The target was the UPF0311 protein Saro_2237 from Sphingomonadales, or possibly one domain of it: MTIALEHATDLVVELSPPREMGECPPGTRRIIPIVGGTASGPLLSGRILPIGADWQTVLAGGIADLDARYAIEMADGAVIEVVSQGIRHASAEVHARIASGEQVDPSEYYMRTAIRLETGHPAHDWVNRALFLAKGGKVGNTVRLSVYKVG

The starting design was a 64-residue, three-helix minibinder: GVSPEENARLVREARALLKRLEKADKPEMDSLAVRLQDIYQFLNSGDNKELSKIMLSIIRRKEQ

Predicted starting complex, target first:
Amino acid sequence: MTIALEHATDLVVELSPPREMGECPPGTRRIIPIVGGTASGPLLSGRILPIGADWQTVLAGGIADLDARYAIEMADGAVIEVVSQGIRHASAEVHARIASGEQVDPSEYYMRTAIRLETGHPAHDWVNRALFLAKGGKVGNTVRLSVYKVG
Amino acid sequence: GVSPEENARLVREARALLKRLEKADKPEMDSLAVRLQDIYQFLNSGDNKELSKIMLSIIRRKEQ
Repeated sequence: MTIALEHATDLVVELSPPREMGECPPGTRRIIPIVGGTASGPLLSGRILPIGADWQTVLAGGIADLDARYAIEMADGAVIEVVSQGIRHASAEVHARIASGEQVDPSEYYMRTAIRLETGHPAHDWVNRALFLAKGGKVGNTVRLSVYKVG
Repeated sequence: GVSPEENARLVREARALLKRLEKADKPEMDSLAVRLQDIYQFLNSGDNKELSKIMLSIIRRKEQ
């Protein structure tokens, strides 16, 4: 048996600066607000609502534990909840190069999330019965995600 | 974008983290770099250019 991936959508997630929670038991934590964006792709397209955030934990060794919740509004008015959980990891030098505005090849860092989508809207409720994976990157004040449905 | 007031706050936070970076061991250096990169994405271009040079210089020295 094999698992196939089907491209579902590309997300451009617009962020505002981190709100620091500080040194918490699991590590340094912060909330990174999501203030808008777009979803565009063959299975799913819409706008990202400005009603979410990533509750992020910085772990030892340059690992960011990602835990985002937000929503996509479709042209027909449907609202799809996004829960995206995963990992961003890179060396300190790679982080510094990205910070300086250098275009860093995605192979030099790891940003992957597992995504659940949910809606009650009957035109789009197929998303409730699927799992999704995403490959991501930070570009300026956005996160760009290529999202794939697991077949 | 961020306001000049928010930019100033982010610069202050970044400078505090850079000070810690100078003295960090490898695991802390890697974690501070995550935090710094996330801040730098929002800085105005002048502050980003200045502070990112410092950040990169520190990291490269420590990794050699």

The site on the target ran from a ridge at L15 to P18, across strands bearing acidic E20 and E23 and basic R30, R88 and K138, to a helix spanning A92 to S100. The binder laid its second helix across the middle, with its first helix by the ridge and its third against the target's helix. Every structure here was computed, and every verdict on binding was drawn from those models, with nothing measured. Each trial mutated the baseline, meaning the best binder so far.

The first trial set S31T+F42Y+L56D+E63W against the starting design, and its predicted binding was far inferior. The model could not place the variant reliably. Originally, the binder's F42 had nestled against the target's L15 to P18 and N141, and its L56 had covered the target's A96. Adding a hydroxyl or a charge at such greasy contacts may have been costly, but no single mutation could be blamed.

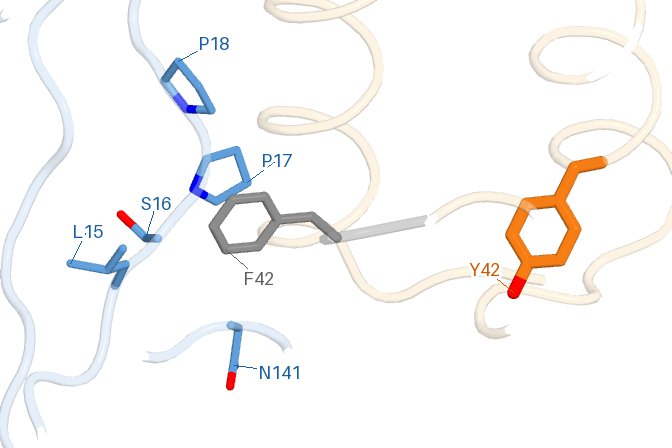
F42Y, laid onto the earlier pose, is shown by target L15 to P18 and N141, with the old side chain gray, the new one orange and target residues blue. Here and below, any dashes link polar atoms that lie close in one sampled model; the text counts only contacts that most of the models share.

With R9K+E13K+D30E+S52H, the modelled interaction was undermined. On the binder, K9 no longer crowded the target's R19, K13 only grazed the target's P18 and E20, E30 still leaned on the target's G61, and H52 added a hydrogen bond to the backbone of the target's A96. These looked like harmless or helpful changes, so the contacts did not explain the loss.

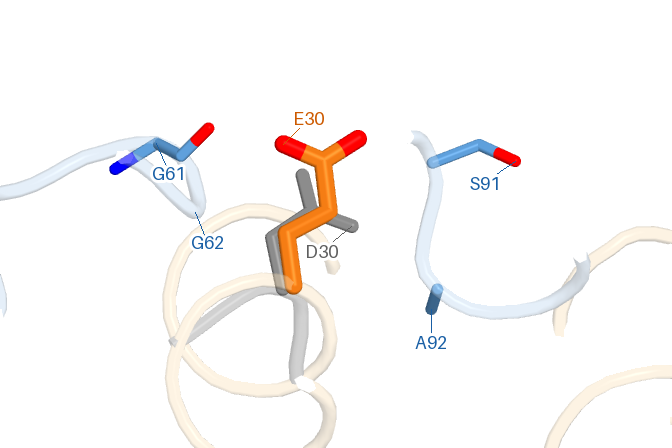
D30E is shown beside target G61, G62, S91 and A92.

Next came E13R+A24S+N48R, whose predicted binding was stronger than the baseline's. The binder's E13 had faced a like charge in the target's E20, and arginine turned that into a salt bridge, although the binder's R35 lost its own bridge to E20. The binder's R48 hydrogen-bonded to the target backbone at I98 as well as A99, while its S24 stayed clear of the interface. Either arginine could have helped, and all three mutations were carried forward.

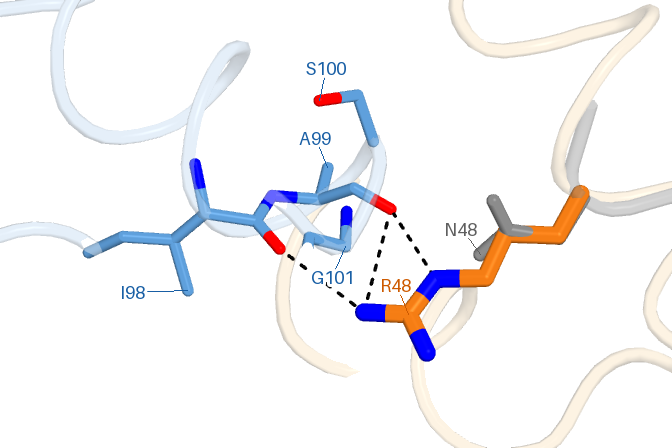
N48R is shown beside target I98, A99, S100 and G101.

With V2->F in place, the binder was expected to bind worse. Valine had touched the target's P17, and the ring reached S16 too, but the binder's R9 moved back near the target's R19. That repulsion may have outweighed the extra contact.

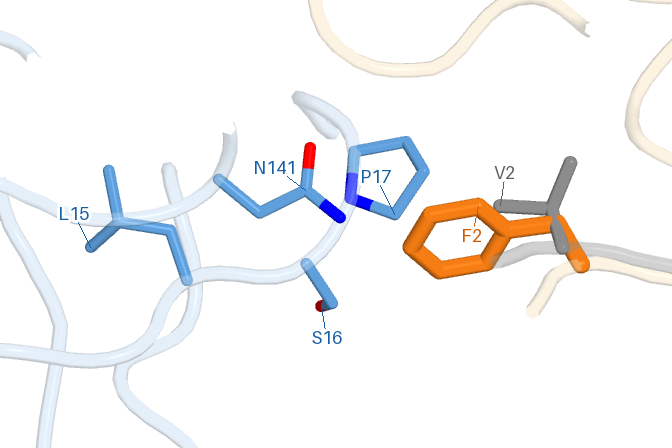
V2F is shown beside target L15, S16, P17 and N141.

When V34N+Y40V+F42N was compared with the baseline, its computed binding was far poorer. The binder's V34 had sat against the target's V58, G62 and H95, and asparagine there added hydrogen bonds to the target's R30 and R88. The binder's V40 still met the target's A99, but its N42 kept only P17 of the ridge, and its R13 salt bridge disappeared. New polar bonds apparently could not pay for the lost packing.

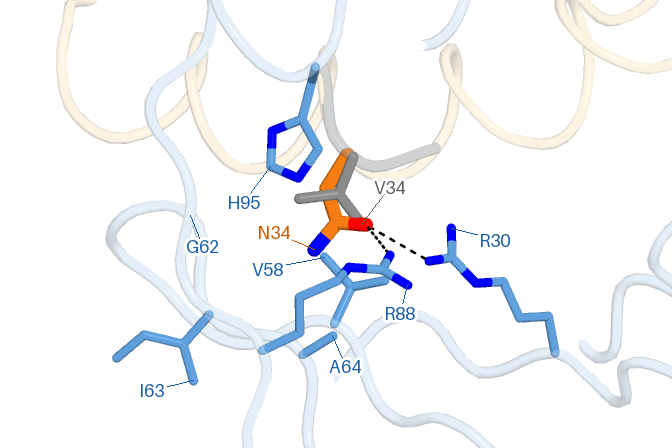
V34N is shown among target R30, V58, G62, A64, R88 and H95.

Under E6Y+R20H+V34H+F42L, the predicted interaction was severely weakened. No dependable bound structure emerged. The binder's E6 had begun as a partner for the target's P17 and R19, and its R20 had only skimmed the target's E23. With binder positions 34 and 42 also changed again, the cause could not be separated out.

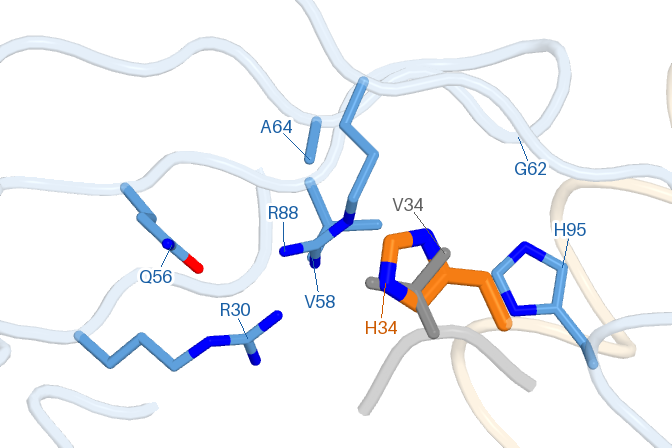
V34H is shown among target R30, Q56, V58, G62, R88 and H95.

For D30E+R35E, modelled binding was stronger than the baseline's. The binder's R35 had paired with the target's E23 but also stood near the target's R30. Glutamate gave up the pair, escaped that repulsion and kept contact with the target's T28, though it now neighbored the target's acidic E20. The binder's E30 stayed on the target's G61 and lost a backbone hydrogen bond to A92. Relief near the target's basic patch was a possible reason, but the contacts were mixed. Both mutations entered the baseline.

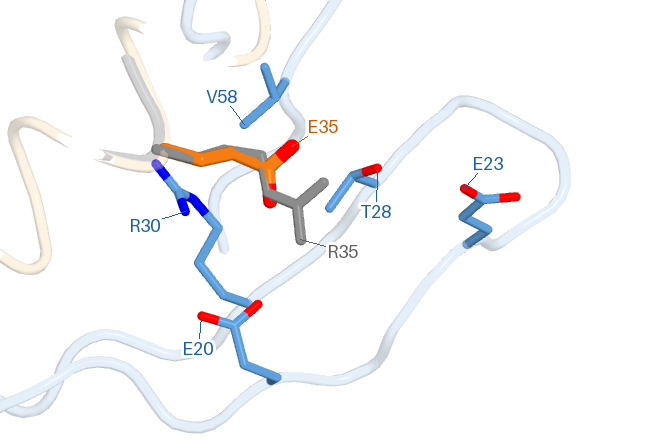
R35E is shown beside target E20, E23, T28, R30 and V58.

With Q37->E alone, the binder was predicted to hold the target better. Glutamine had rested against the target's H95, I98, A99 and K138. Glutamate, nearly the same shape, kept the helix contacts, hydrogen-bonded to H95 and formed salt bridges with the target's R88 and K138. Negative charge seemed to suit this basic patch, and the mutation was kept.

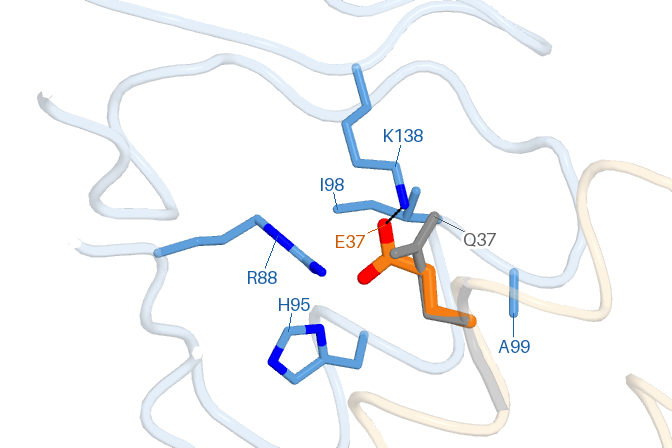
Q37E is shown beside target R88, H95, I98, A99 and K138.

The G1->S variant was indistinguishable from the baseline in predicted binding. Neither residue at the binder's tip made lasting contact with the target, and glycine stayed.

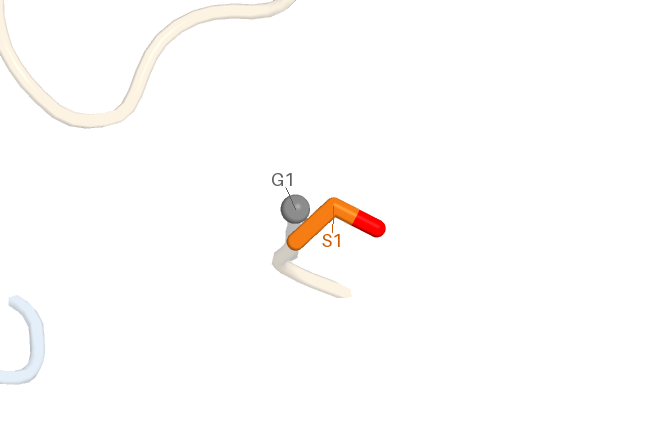
G1S is shown with no target residue close enough to be drawn.

Owing to D38F+Q41W+I59W, the computed interaction was badly eroded. The binder's D38 had formed salt bridges with the target's R30, R88 and K138, whereas phenylalanine merely lay against R30 and I32. The binder's W41 spread over more surface but lost glutamine's hydrogen bond to the target's K138, and its W59 reached nothing new. The binder's E37 also lost its bridge to K138. Most likely, bulky rings had left the target's positive charges without partners.

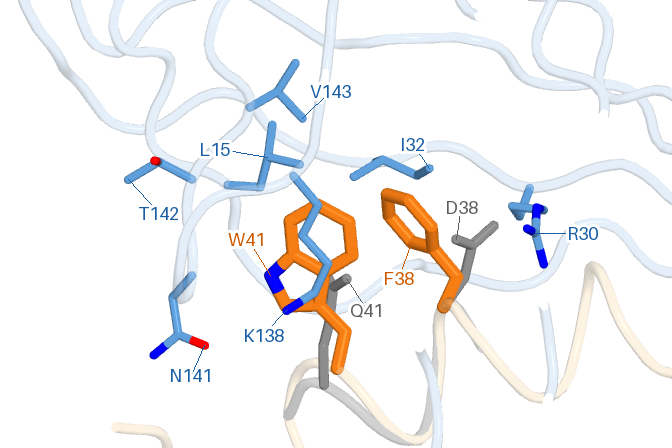
D38F and Q41W are shown among target L15, R30, I32, K138 and N141 to V143.

In the case of V2H+R48L, predicted binding was weaker than the baseline's. The binder's H2 let go of the target's P17. Its L48, whose side chain cannot donate hydrogen bonds, gave up arginine's hold on the target backbone at I98 and A99 and only brushed A99 and S100. Either loss could have mattered.

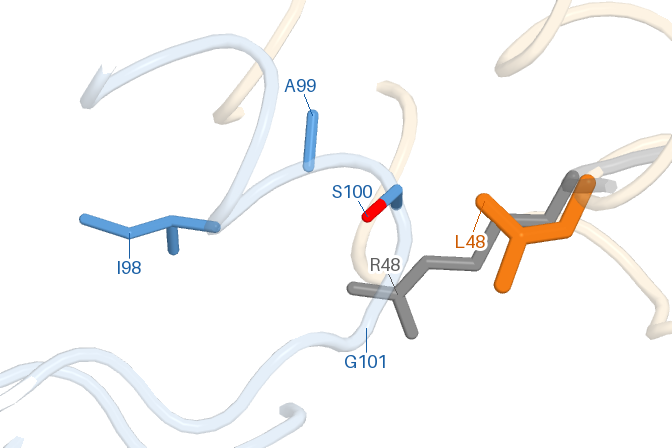
R48L is shown beside target I98, A99, S100 and G101.

Carrying R9Y+E35L+F42W, the binder was expected to bind far worse. The model settled on no convincing arrangement. Tyrosine would have ended the repulsion between the binder's R9 and the target's R19, but leucine removed an acid near the target's T28, and tryptophan may have been too large for the ridge. Both explanations remained guesses.

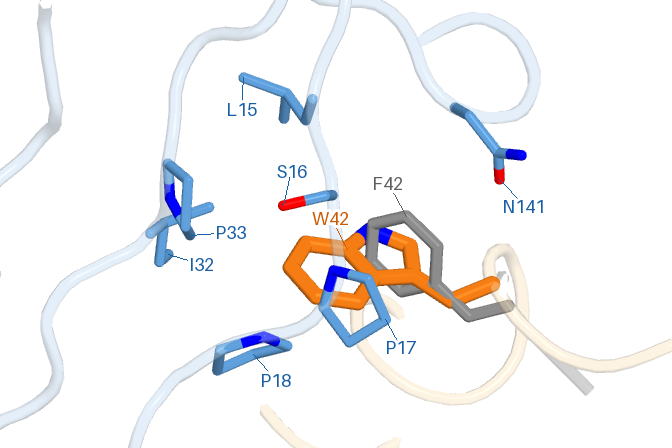
F42W, laid onto the earlier pose, is shown by target L15 to P18, I32, P33 and N141.

Set against the baseline, V34L+E37T+Y40M was about equal in modelled binding. The binder's L34 extended valine's contacts to the target's I63 and A64, and its M40 stayed on the target's A99. Its T37 lost the salt bridges but hydrogen-bonded to the backbone of the target's H95. Extra packing may have offset the missing charge, so an acid at 37 was not indispensable in this company. The baseline was unchanged.

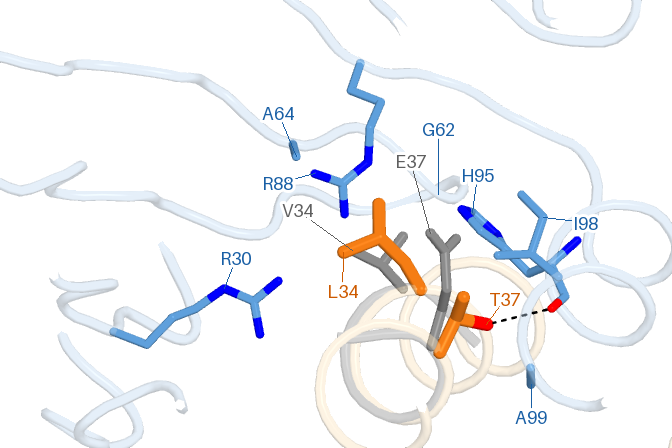
V34L and E37T are shown among target R30, G62, A64, R88, H95, I98 and A99.

Through S3P+S31N+Y40I+G46D, the predicted interaction was reinforced. The binder's N31 preserved serine's hydrogen bonds to the target backbone at L59 and G62 and added contact with V58. The binder's I40 still covered the target's A99, while its P3 and D46 stayed off the target. Elsewhere, the binder's S52 and M55 gained contacts with the target's helix, and its E30 left the target's G61. A snugger fit was plausible, though no mutation earned the credit alone. All four were carried forward.

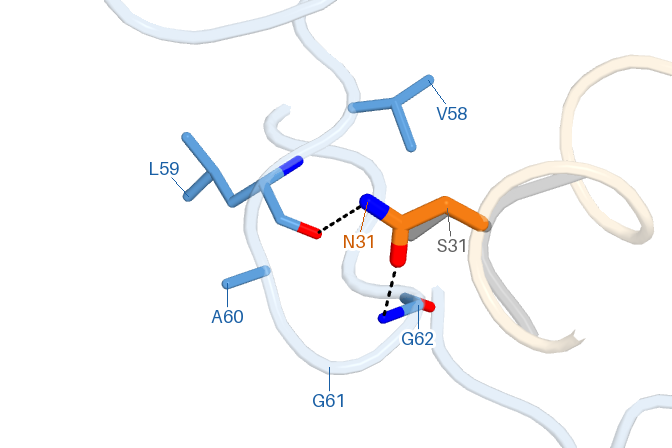
S31N is shown beside target V58 to G62.

The reversal E37->Q gave weaker computed binding than the baseline. Glutamine kept the same packing and the hydrogen bond to the target's H95, but lost the salt bridge to the target's K138. New backbone hydrogen bonds from the binder's Q41 and R48 did not make up for it. With shape held nearly constant, this again pointed to the value of the charge.

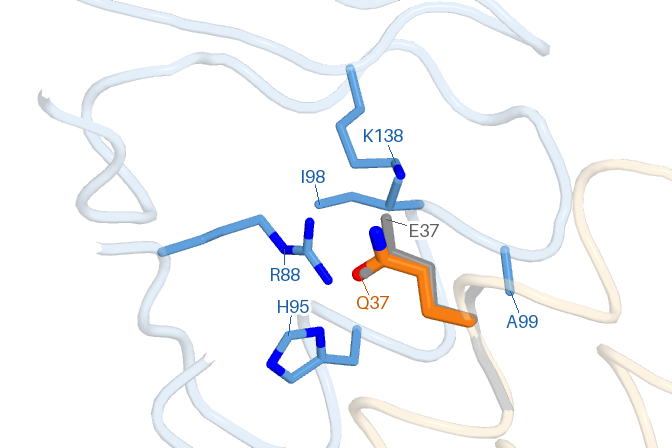
E37Q is shown beside target R88, H95, I98, A99 and K138.

With L10A+I59A in place, the binder was predicted to bind about the same. Its A10 no longer reached the target's P17, while its A59 still touched the target's A92 and E93. Other contacts shifted both ways, with backbone hydrogen bonds gained and the bridge from binder R20 to target E23 lost. Neither large side chain seemed essential, but the baseline retained them.

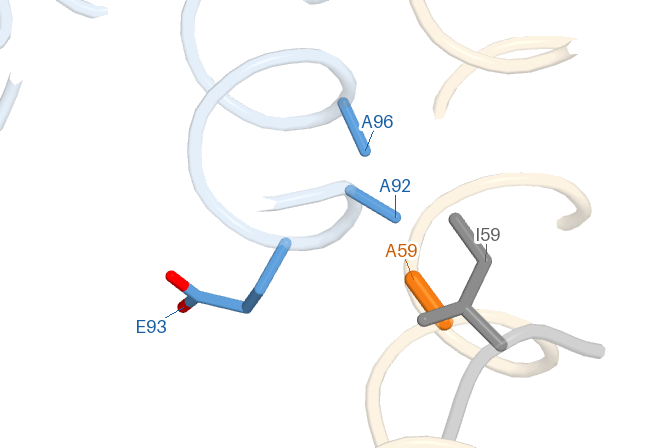
I59A is shown beside target A92, E93 and A96.

The R48S+S52N variant proved far inferior to the baseline in predicted binding. It could not be docked with any confidence. In the baseline, the binder's S52 had sat against the target's A99 and S100, and its R48 had only grazed that helix end. Asparagine may have crowded a tight spot, but such modest contacts did not explain so large a fall.

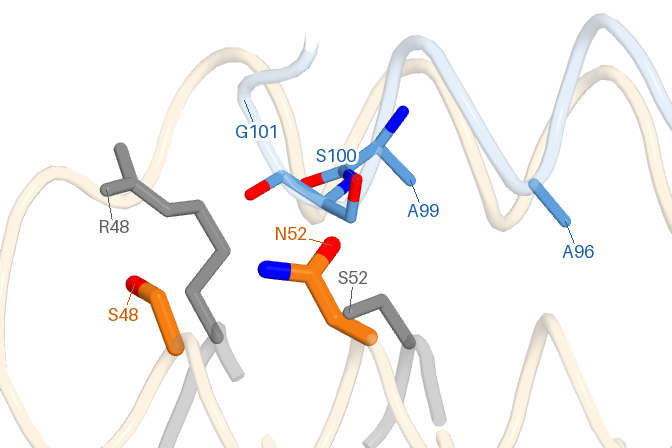
S52N and R48S, laid onto the earlier pose, are shown by target A96, A99, S100 and G101.

With E6Y+M29F+E35Y, the modelled interaction was greatly undermined. The binder's Y6, F29 and Y35 touched the target's P17, A92 and T28 respectively, just as their predecessors had. Some like-charge contacts even vanished, so the contacts did not account for the result. Removing two acids from a binder facing a basic patch may have contributed.

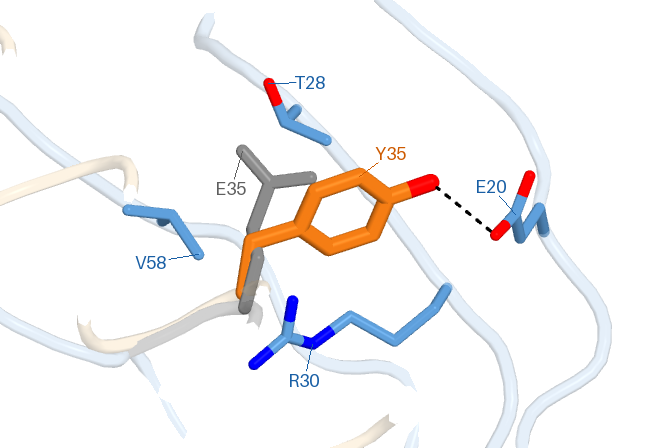
E35Y is shown beside target E20, T28, R30 and V58.

The best design overall was the baseline from the fourteenth trial, with a confidently modelled interface and far better predicted binding than the start. It carried S3P+E13R+A24S+D30E+S31N+R35E+Q37E+Y40I+G46D+N48R: GVPPEENARLVRRARALLKRLEKSDKPEMENLAVELEDIIQFLNSDDRKELSKIMLSIIRRKEQ

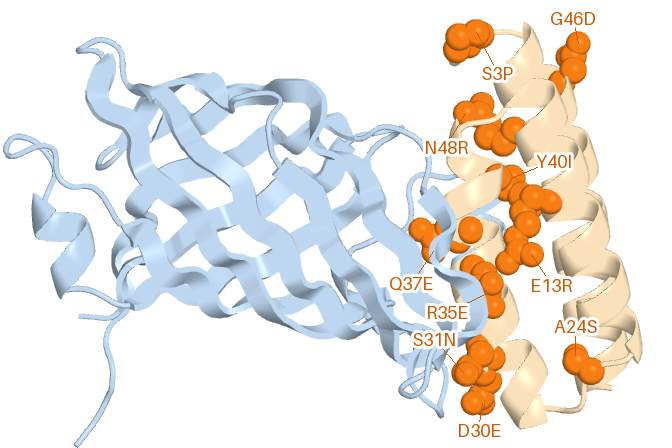
The final complex is shown with the target pale blue, the binder pale orange and the side chains that differ from the start as orange spheres.

What the predictions favored, above all, was an acidic second helix facing the target's R30, R88 and K138. Glutamate at binder position 37 had the cleanest support, having been tested alone in both directions. Beside it, the favored binder had D38 in salt bridges, Q41 hydrogen-bonded to the target's K138, and E35 nearby.

Around that center, the models preferred phenylalanine at binder position 42 on the target's proline ridge, valine or leucine at 34 against the target's V58 and H95, and a small polar residue at 31 for the target backbone. They also favored arginine at binder position 13 opposite the target's E20, and arginine at 48 with serine at 52 by the end of the target's helix. These preferences came from grouped mutations and were less certain. Binder positions 1, 10, 40 and 59 appeared more forgiving.

The predictions argued against replacing the binder's central acids with greasy or aromatic residues, putting polar side chains at 34, or enlarging V2. They also counselled leaving F42 alone, since every variant that changed it fared far worse, though always alongside other mutations.